# Nanobody substitutions at the basic strand face of a clostridial single-stranded DNA-binding protein

The target is a single-stranded DNA-binding protein from Clostridia, and the site considered here poses a mixed chemical problem. Its strands present the basic residues R17, K49, R89 and R91 close to the hydrophobic residues F28, V29 and F47. A loop at A11, G12 and D13 offers exposed backbone, while E84 and D85 add a small acidic patch. A binder must therefore pair charge, cover nonpolar surface and satisfy backbone polar groups together.

The binder is a nanobody, whose three variable loops (CDR1, CDR2 and CDR3) supply most of the contacts. Residues of both chains are numbered sequentially along the sequences shown. Every structure and every effect on binding described below is computed, taken from a structure prediction model's assessment of the interface; nothing was measured.

Target sequence: MNNVSLVGRLAGDPGLRYTEGGTALAGFVLAVDRPYTDENGEKEVEFIKIVAFGKVGEACAKYLSKGRRVGVGGSLRTARWQGEDGRSRQRVEVVARMVEFLDGKHRYEQNANEENEGSESNG

Starting design: QVQLVESGGGLVQSGDSLRLSCTASGRIDNNYYLGWYRQAPGKRRELVADILGESGKNYADSVKGRFTISRDNTKDTVYLQMNSLKPEDTAVYYCNADHIVDYLSYWGKGTQVTVSS

Modelled complex:
Amino acid sequence: MNNVSLVGRLAGDPGLRYTEGGTALAGFVLAVDRPYTDENGEKEVEFIKIVAFGKVGEACAKYLSKGRRVGVGGSLRTARWQGEDGRSRQRVEVVARMVEFLDGKHRYEQNANEENEGSESNG
Amino acid sequence: QVQLVESGGGLVQSGDSLRLSCTASGRIDNNYYLGWYRQAPGKRRELVADILGESGKNYADSVKGRFTISRDNTKDTVYLQMNSLKPEDTAVYYCNADHIVDYLSYWGKGTQVTVSS
Repeated sequence: MNNVSLVGRLAGDPGLRYTEGGTALAGFVLAVDRPYTDENGEKEVEFIKIVAFGKVGEACAKYLSKGRRVGVGGSLRTARWQGEDGRSRQRVEVVARMVEFLDGKHRYEQNANEENEGSESNG
Repeated sequence: QVQLVESGGGLVQSGDSLRLSCTASGRIDNNYYLGWYRQAPGKRRELVADILGESGKNYADSVKGRFTISRDNTKDTVYLQMNSLKPEDTAVYYCNADHIVDYLSYWGKGTQVTVSS
């Protein structure tokens, strides 16, 4: 089982590009607070790379910006590539299946299953 | 688009400290991995440290406990504090910025660090 659930705020505006096959790829860094992190009262913050493909990615790039609060459901993935030093490099990222906008002003369904919505969700 | 300029290198004695700085000419936000690499003569360039966001820090084993990476986004600058320097740390140190999505990778021209025994 590979399942990750995160709540946090965007540390910067999302980036957007398209893969060679034309699929949207959005990315952002999520700042996730750790409650009660040490005896000094200091919060530790985890900075986690999030990638989102397709419609989820397009929605993230269109509607999100630095500081926005989201819930992310997805999977851990190791992204691998060869560095300029000739060595294999790898970084861990979360591939989002779902991103829920958690701003108090309004919410959007990102992996919308329209059959399951019984009401309008406009802010 | 982003140009990176390192500074703070030099010749020091074993056991000394140096602080490297790398300043970007363009905006560097939290969507970049920022890092320091080094290359000794005849060797491949190797990762020394990188940082994602403001605190997602990662270090090579050879420098862990001695070096500290940090960033100041208000100055578009990343730092490498190098303590307890050893002759083995002698290398050209390069600043790097990798965007998390755009496959854009930027490199500085490097700054020489020489640690004499």

In the starting design, binder residues D50 and D98 lie near the target's arginines, Y33 packs against K49 and R91, and the CDR3 residues I100 and V101 run along the strands. This is the first working design.

**1.** The first variant combines G56T in CDR2 with I100V in CDR3, and is predicted to bind better than the starting design. G56 makes only slight contact with target F47, whereas T56 packs against it and its side chain hydrogen-bonds to the F47 backbone. V100 keeps the backbone hydrogen bond to K49 but gives up the contacts of I100 with G27, F28 and V29. The new polar contact at T56 plausibly contributes, though the pair is not separated. Both substitutions enter the working design.

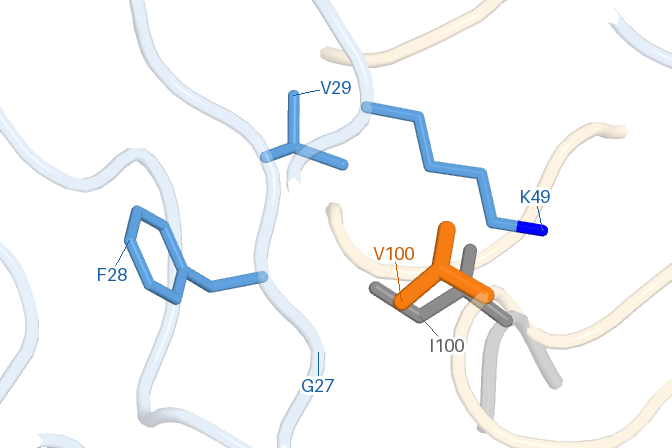
I100V in CDR3, with the old side chain in gray, the new one in orange and target residues G27, F28, V29 and K49 in blue. In every panel, a dashed line is a polar contact in that particular model; some don't hold up in repeat predictions, and the text doesn't count them.

**2.** Y33R in CDR1 and G53E in CDR2 are tested together, and the variant is predicted to be severely harmful. In the working design, Y33 packs on target K49 and R91, and G53 lies at the edge of F47. The model places neither replacement with confidence, so no new contacts can be read. Putting a positive arginine where tyrosine met two basic residues probably invites repulsion. The working design stays as it was after variant 1.

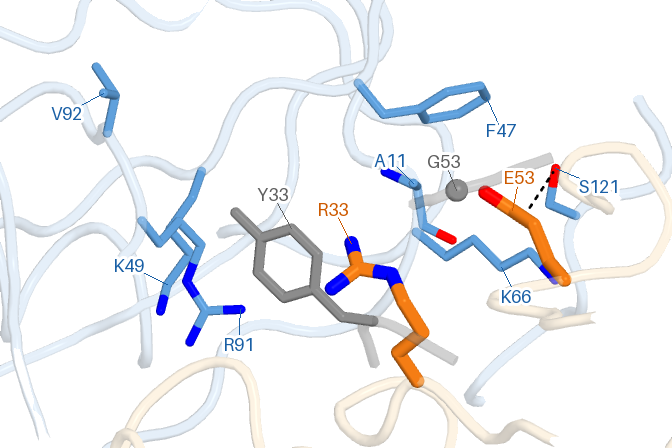
Y33R and G53E, drawn with target residues including F47, K49 and R91.

**3.** E54T in CDR2 joins D102R and S105Y in CDR3, and this variant is expected to enhance affinity relative to the working design. The binder shifts on the target. T54 retreats from F47, R102 packs on G15, and Y105 lacks the hydrogen bond that S105 made to W81. Elsewhere, N31 packs on G12, V101 packs on R17 and R45 pairs with E84, while D98 keeps R91 but loses R89. Contacts are both gained and lost, and they do not show which substitution matters. All three are carried forward.

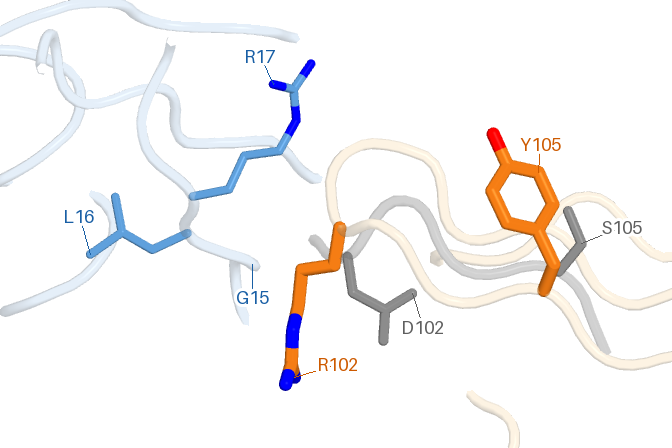
D102R and S105Y near target residues G15, L16 and R17, with the old binder laid onto the new pose.

**4.** Two acidic residues are each lengthened by one carbon, D50E in CDR2 and D98E in CDR3; the variant is predicted to bind more tightly than the working design. D50 forms a salt bridge with target R91, and E50 forms them with both R89 and R91. E98 retains the salt bridge that D98 made to R91. L52 also gains packing on K49, and the S55 side chain now hydrogen-bonds to the F47 backbone. The added charge pairing at E50 may help, but the two substitutions are not isolated. Both are kept.

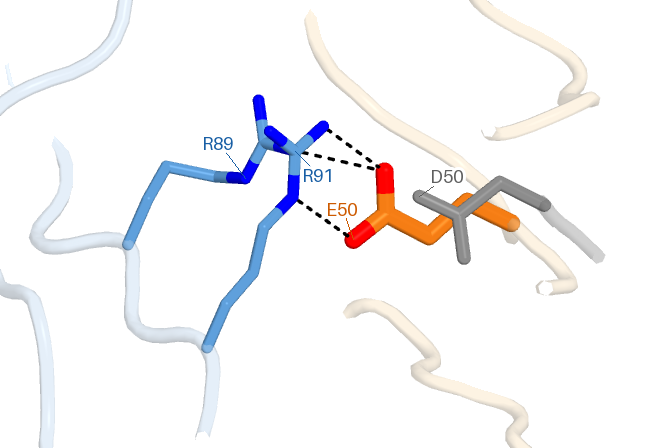
D50E in CDR2, facing target residues R89 and R91.

**5.** D29G in CDR1 and S55N in CDR2 together are predicted to diminish binding greatly. D29 packs on target G12, and the S55 side chain hydrogen-bonds to the backbone of F47. Neither G29 nor N55 is placed confidently. Glycine has no side chain with which to replace the D29 contact, and asparagine is bulkier than serine; either change could contribute. The working design remains that of variant 4.

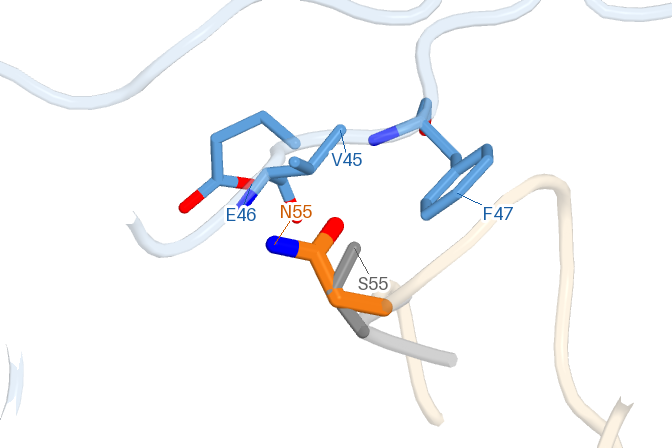
S55N near target residues V45, E46 and F47, with the variant laid onto the earlier design's pose.

**6.** Y33L in CDR1 is combined with E50T and N58V in CDR2, and affinity is expected to be strongly reduced. Before the change, Y33 packs on target K49 and R91, E50 bridges R89 and R91, and N58 lies at the margin of Q90 and R91. The model gives no reliable placement for any of the three new residues. Losing the negative charge of E50 opposite two arginines is a likely contributor, but it cannot be separated from the other changes. None is adopted.

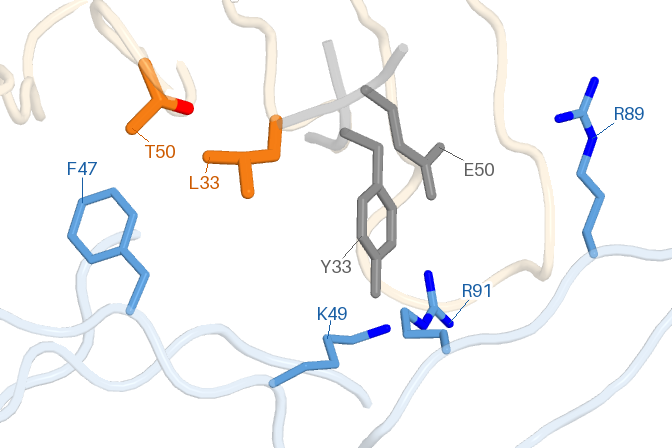
Y33L and E50T, with target residues F47, K49, R89 and R91.

**7.** With Y33H in CDR1 and T56I in CDR2, the variant is predicted to bind much worse than the working design. Y33 packs against target K49 and R91, while the T56 side chain hydrogen-bonds to the backbone of F47. The positions of H33 and I56 are both uncertain in the model. The isoleucine side chain cannot form a hydrogen bond, which may account for part of the loss. The working design is retained.

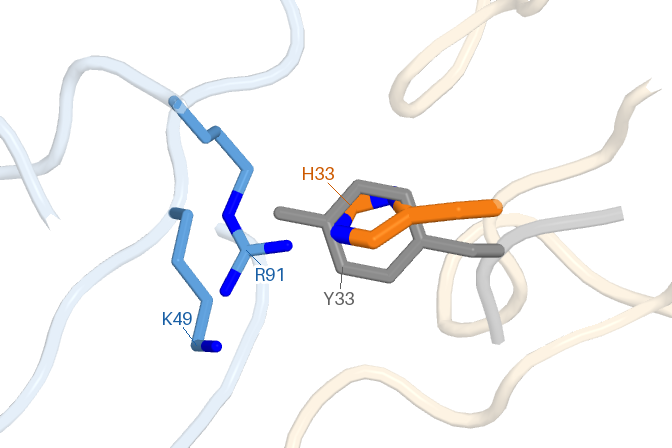
Y33H in CDR1, beside target residues K49 and R91.

**8.** N30H and Y33L in CDR1 accompany V100P in CDR3, a combination predicted to be highly detrimental to binding. N30 packs on target A11 and F47, Y33 on K49 and R91, and V100 on F28 and K49, with a backbone hydrogen bond to K49 as well. No dependable position emerges for the replacements. Proline restricts the backbone and limits its hydrogen bonding, so V100P is a plausible source of trouble, though not an isolated one. The earlier residues stay.

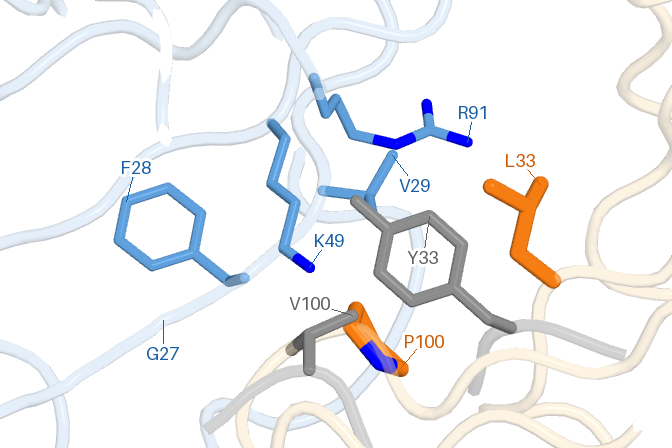
V100P and Y33L, with target residues G27, F28, V29, K49 and R91.

**9.** Y33I in CDR1 and T54V in CDR2 leave a variant that is predicted to bind far more weakly. Here the new side chains can be followed: I33 still packs on target R91 but no longer on K49, and V54 gains packing on F47. Meanwhile L52 exchanges K49 for F47, and S55 loses its hydrogen bond to the F47 backbone. Isoleucine lacks the aromatic ring and polar hydroxyl of tyrosine, which may explain why it is a poor substitute beside basic residues. Neither substitution is carried forward.

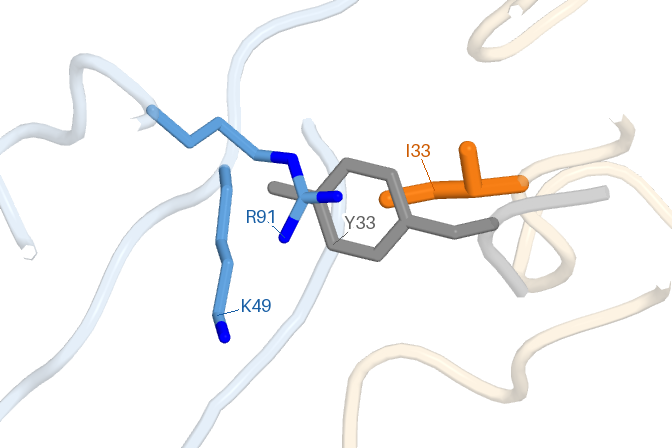
Y33I in CDR1, with target residues K49 and R91.

**10.** In CDR2, G53L and S55D are introduced together, and a large loss of affinity is expected. L53 packs on target F47, which G53 only grazes, but D55 has no lasting contact in place of the S55 hydrogen bond to the F47 backbone. The binder also shifts: N30 leaves A11, and N31 loses both its packing on G12 and its hydrogen bond to the D13 backbone. The added bulk at position 53 may disturb this close fit. The working design does not change.

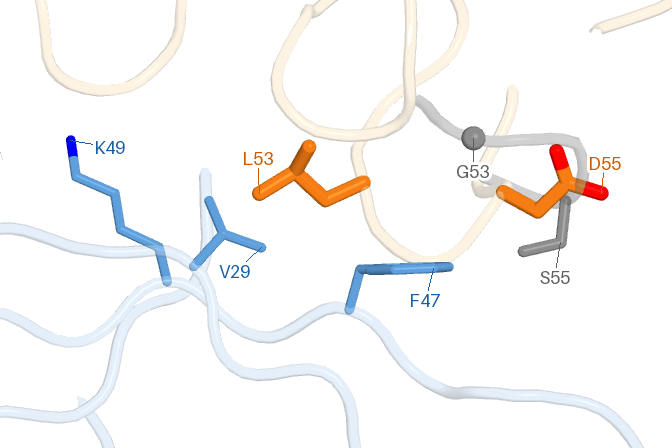
G53L and S55D near target residues V29, F47 and K49, with the old binder laid onto the new pose.

**11.** E98D and V101Y, both in CDR3, are predicted to be very harmful in combination. D98 preserves the salt bridge to target R91. Y101 keeps the backbone hydrogen bond to R17, and its side chain adds hydrogen bonds to the backbone of D13 and G15, yet the packing of V101 on R17 and L25 disappears. Y33 and L52 also lose K49, and R102 loses G15. The larger tyrosine may displace neighboring contacts, outweighing its own new ones. V101 and E98 remain.

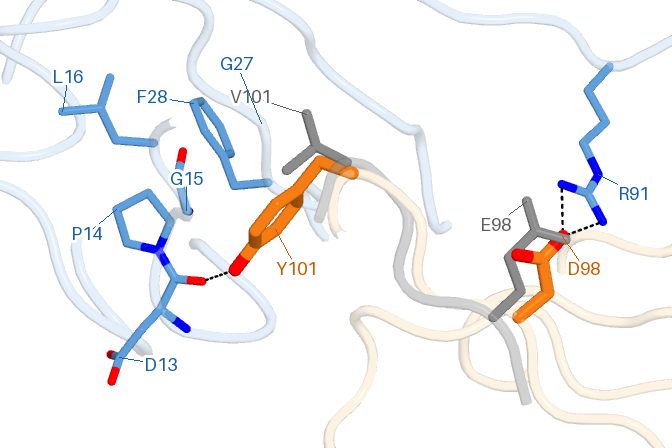
V101Y and E98D, with target residues D13, P14, G15, L16, G27, F28 and R91.

**12.** G53S and S55A, again in CDR2, are predicted to weaken binding substantially. S53 makes little more contact with target F47 than G53 did. A55 makes no stable contact, so the side-chain hydrogen bond to the F47 backbone is gone. As the pose shifts, N30 and N31 also lose their contacts with A11, G12 and D13. Alanine cannot supply the hydrogen bond of serine, a probable contributor to the loss. The working design is again left intact.

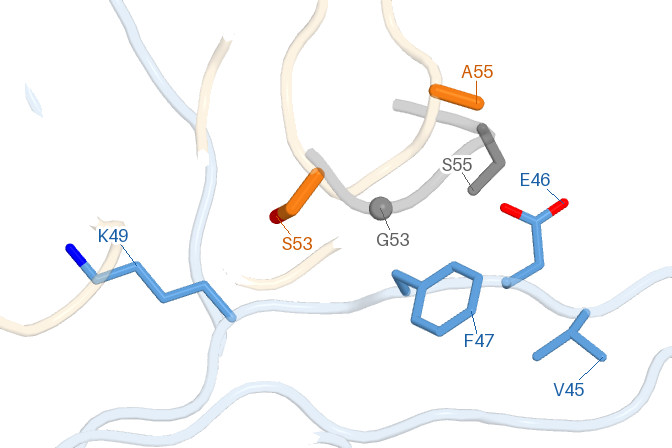
S55A and G53S, with target residues V45, E46, F47 and K49.

**13.** H99F and R102Y place two aromatic side chains in CDR3, and the variant is predicted to bind worse, a plain loss rather than a drastic one. F99 packs on target G15, where H99 has only marginal contact, and Y102 packs on both G15 and R17. In exchange, Y103 loses its hydrogen bond to R17. More packing around G15 evidently does not ensure better predicted binding; the lost polar contact may be part of the reason. H99 and R102 are retained.

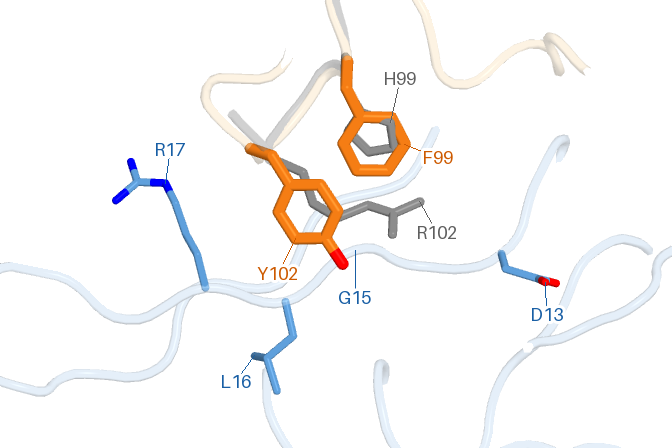
R102Y and H99F, with target residues D13, G15, L16 and R17.

**14.** For N31Y in CDR1 with E98D in CDR3, a severe drop in affinity is expected. N31 packs on target G12, and its side chain hydrogen-bonds to the backbone of D13 and V29; Y31 keeps no stable contact. The binder adopts a different pose, in which D98 pairs with R17 instead of R91 and packs on L25. Tyrosine is much larger than asparagine and may not fit the same space. The working design is not updated.

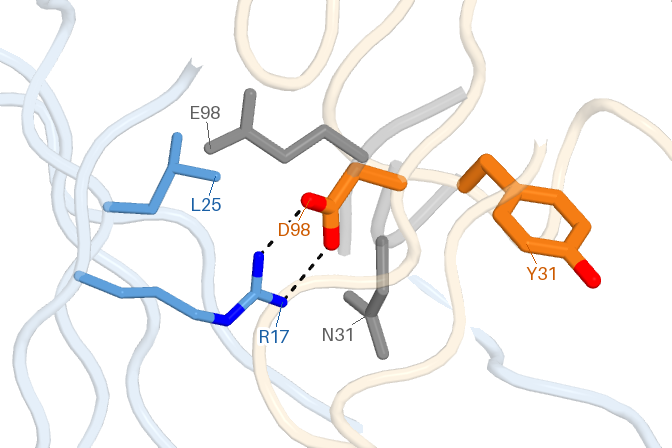
N31Y and E98D near target residues R17 and L25, with the old binder laid onto the new pose.

**15.** E50D in CDR2 and V101I in CDR3 are conservative in character, but together they are predicted to be harmful, to a moderate degree. D50 still forms salt bridges with target R89 and R91. I101 retains the backbone hydrogen bond to R17 and packing on G15, L25 and G27, adds A26, and loses packing on R17. Y33 no longer packs on K49. The extra bulk of isoleucine may cause a small misfit, but the contacts do not settle the matter. Neither change is adopted.

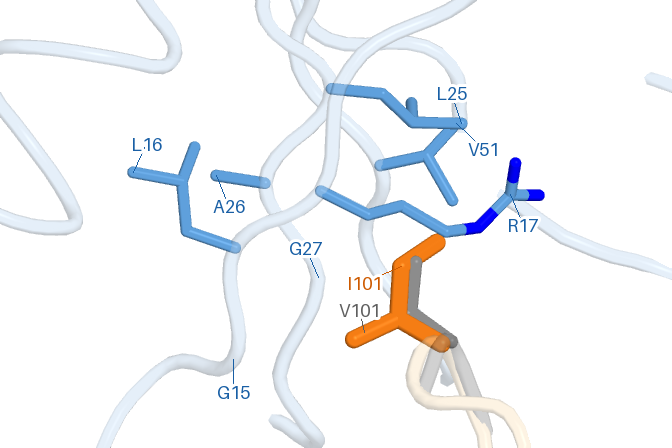
V101I in CDR3, with target residues G15, L16, R17, L25, A26, G27 and V51.

**16.** E50D returns, now with S55G, also in CDR2, and the variant is predicted to bind much more weakly than the working design. D50 again keeps its salt bridges to target R89 and R91. G55 only brushes F47 and has no side chain to hydrogen-bond to its backbone. Because E50D also occurs in the milder loss of variant 15, S55G is the likelier source of much of this larger one, although the comparison is indirect. The working design stands.

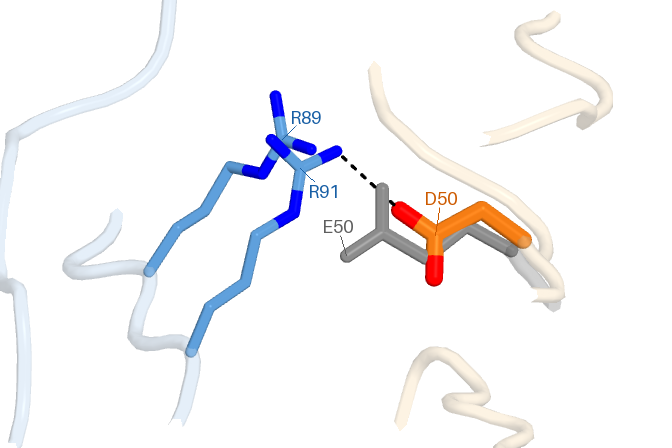
E50D in CDR2, with target residues R89 and R91.

The overall best is therefore the design reached in variant 4, which carries D50E, E54T, G56T, D98E, I100V, D102R and S105Y. It is predicted to bind far more tightly than the starting design.

Final design: QVQLVESGGGLVQSGDSLRLSCTASGRIDNNYYLGWYRQAPGKRRELVAEILGTSTKNYADSVKGRFTISRDNTKDTVYLQMNSLKPEDTAVYYCNAEHVVRYLYYWGKGTQVTVSS

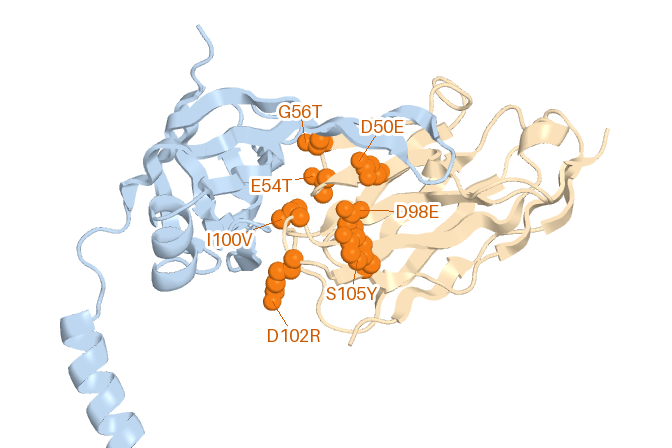
The whole final complex, with the target in pale blue, the binder in pale orange and the side chains that differ from the start as orange spheres.

The predictions favor a binder that meets this target's basic strands with acidic side chains and its exposed backbone with small polar ones. At positions 50 and 98, the best design uses glutamate to pair with R89 and R91. Aspartate can form the same pairings, so any advantage of the longer side chain is unproven. Y33 deserves to be kept: arginine, leucine, histidine and isoleucine all accompany large predicted losses, though always alongside other changes.

In CDR2, S55 is best left as serine, whose side chain reaches the F47 backbone; asparagine, aspartate, alanine and glycine all appear in strongly weakened variants. T56 offers a similar hydrogen bond, which isoleucine cannot. G53 is also safest unchanged, since every larger residue tried there coincides with a large loss. In CDR1, N31 suits the backbone of D13 and V29, and tyrosine there is a poor prospect.

In CDR3, valine suits positions 100 and 101, where compact nonpolar side chains accompany backbone hydrogen bonds to K49 and R17. Proline at 100 and bulkier residues at 101 are best avoided, with the caution that none was tested alone. Above all, a new contact is no guarantee of improvement: several variants gain packing on F47 or G15 and are still predicted to bind worse.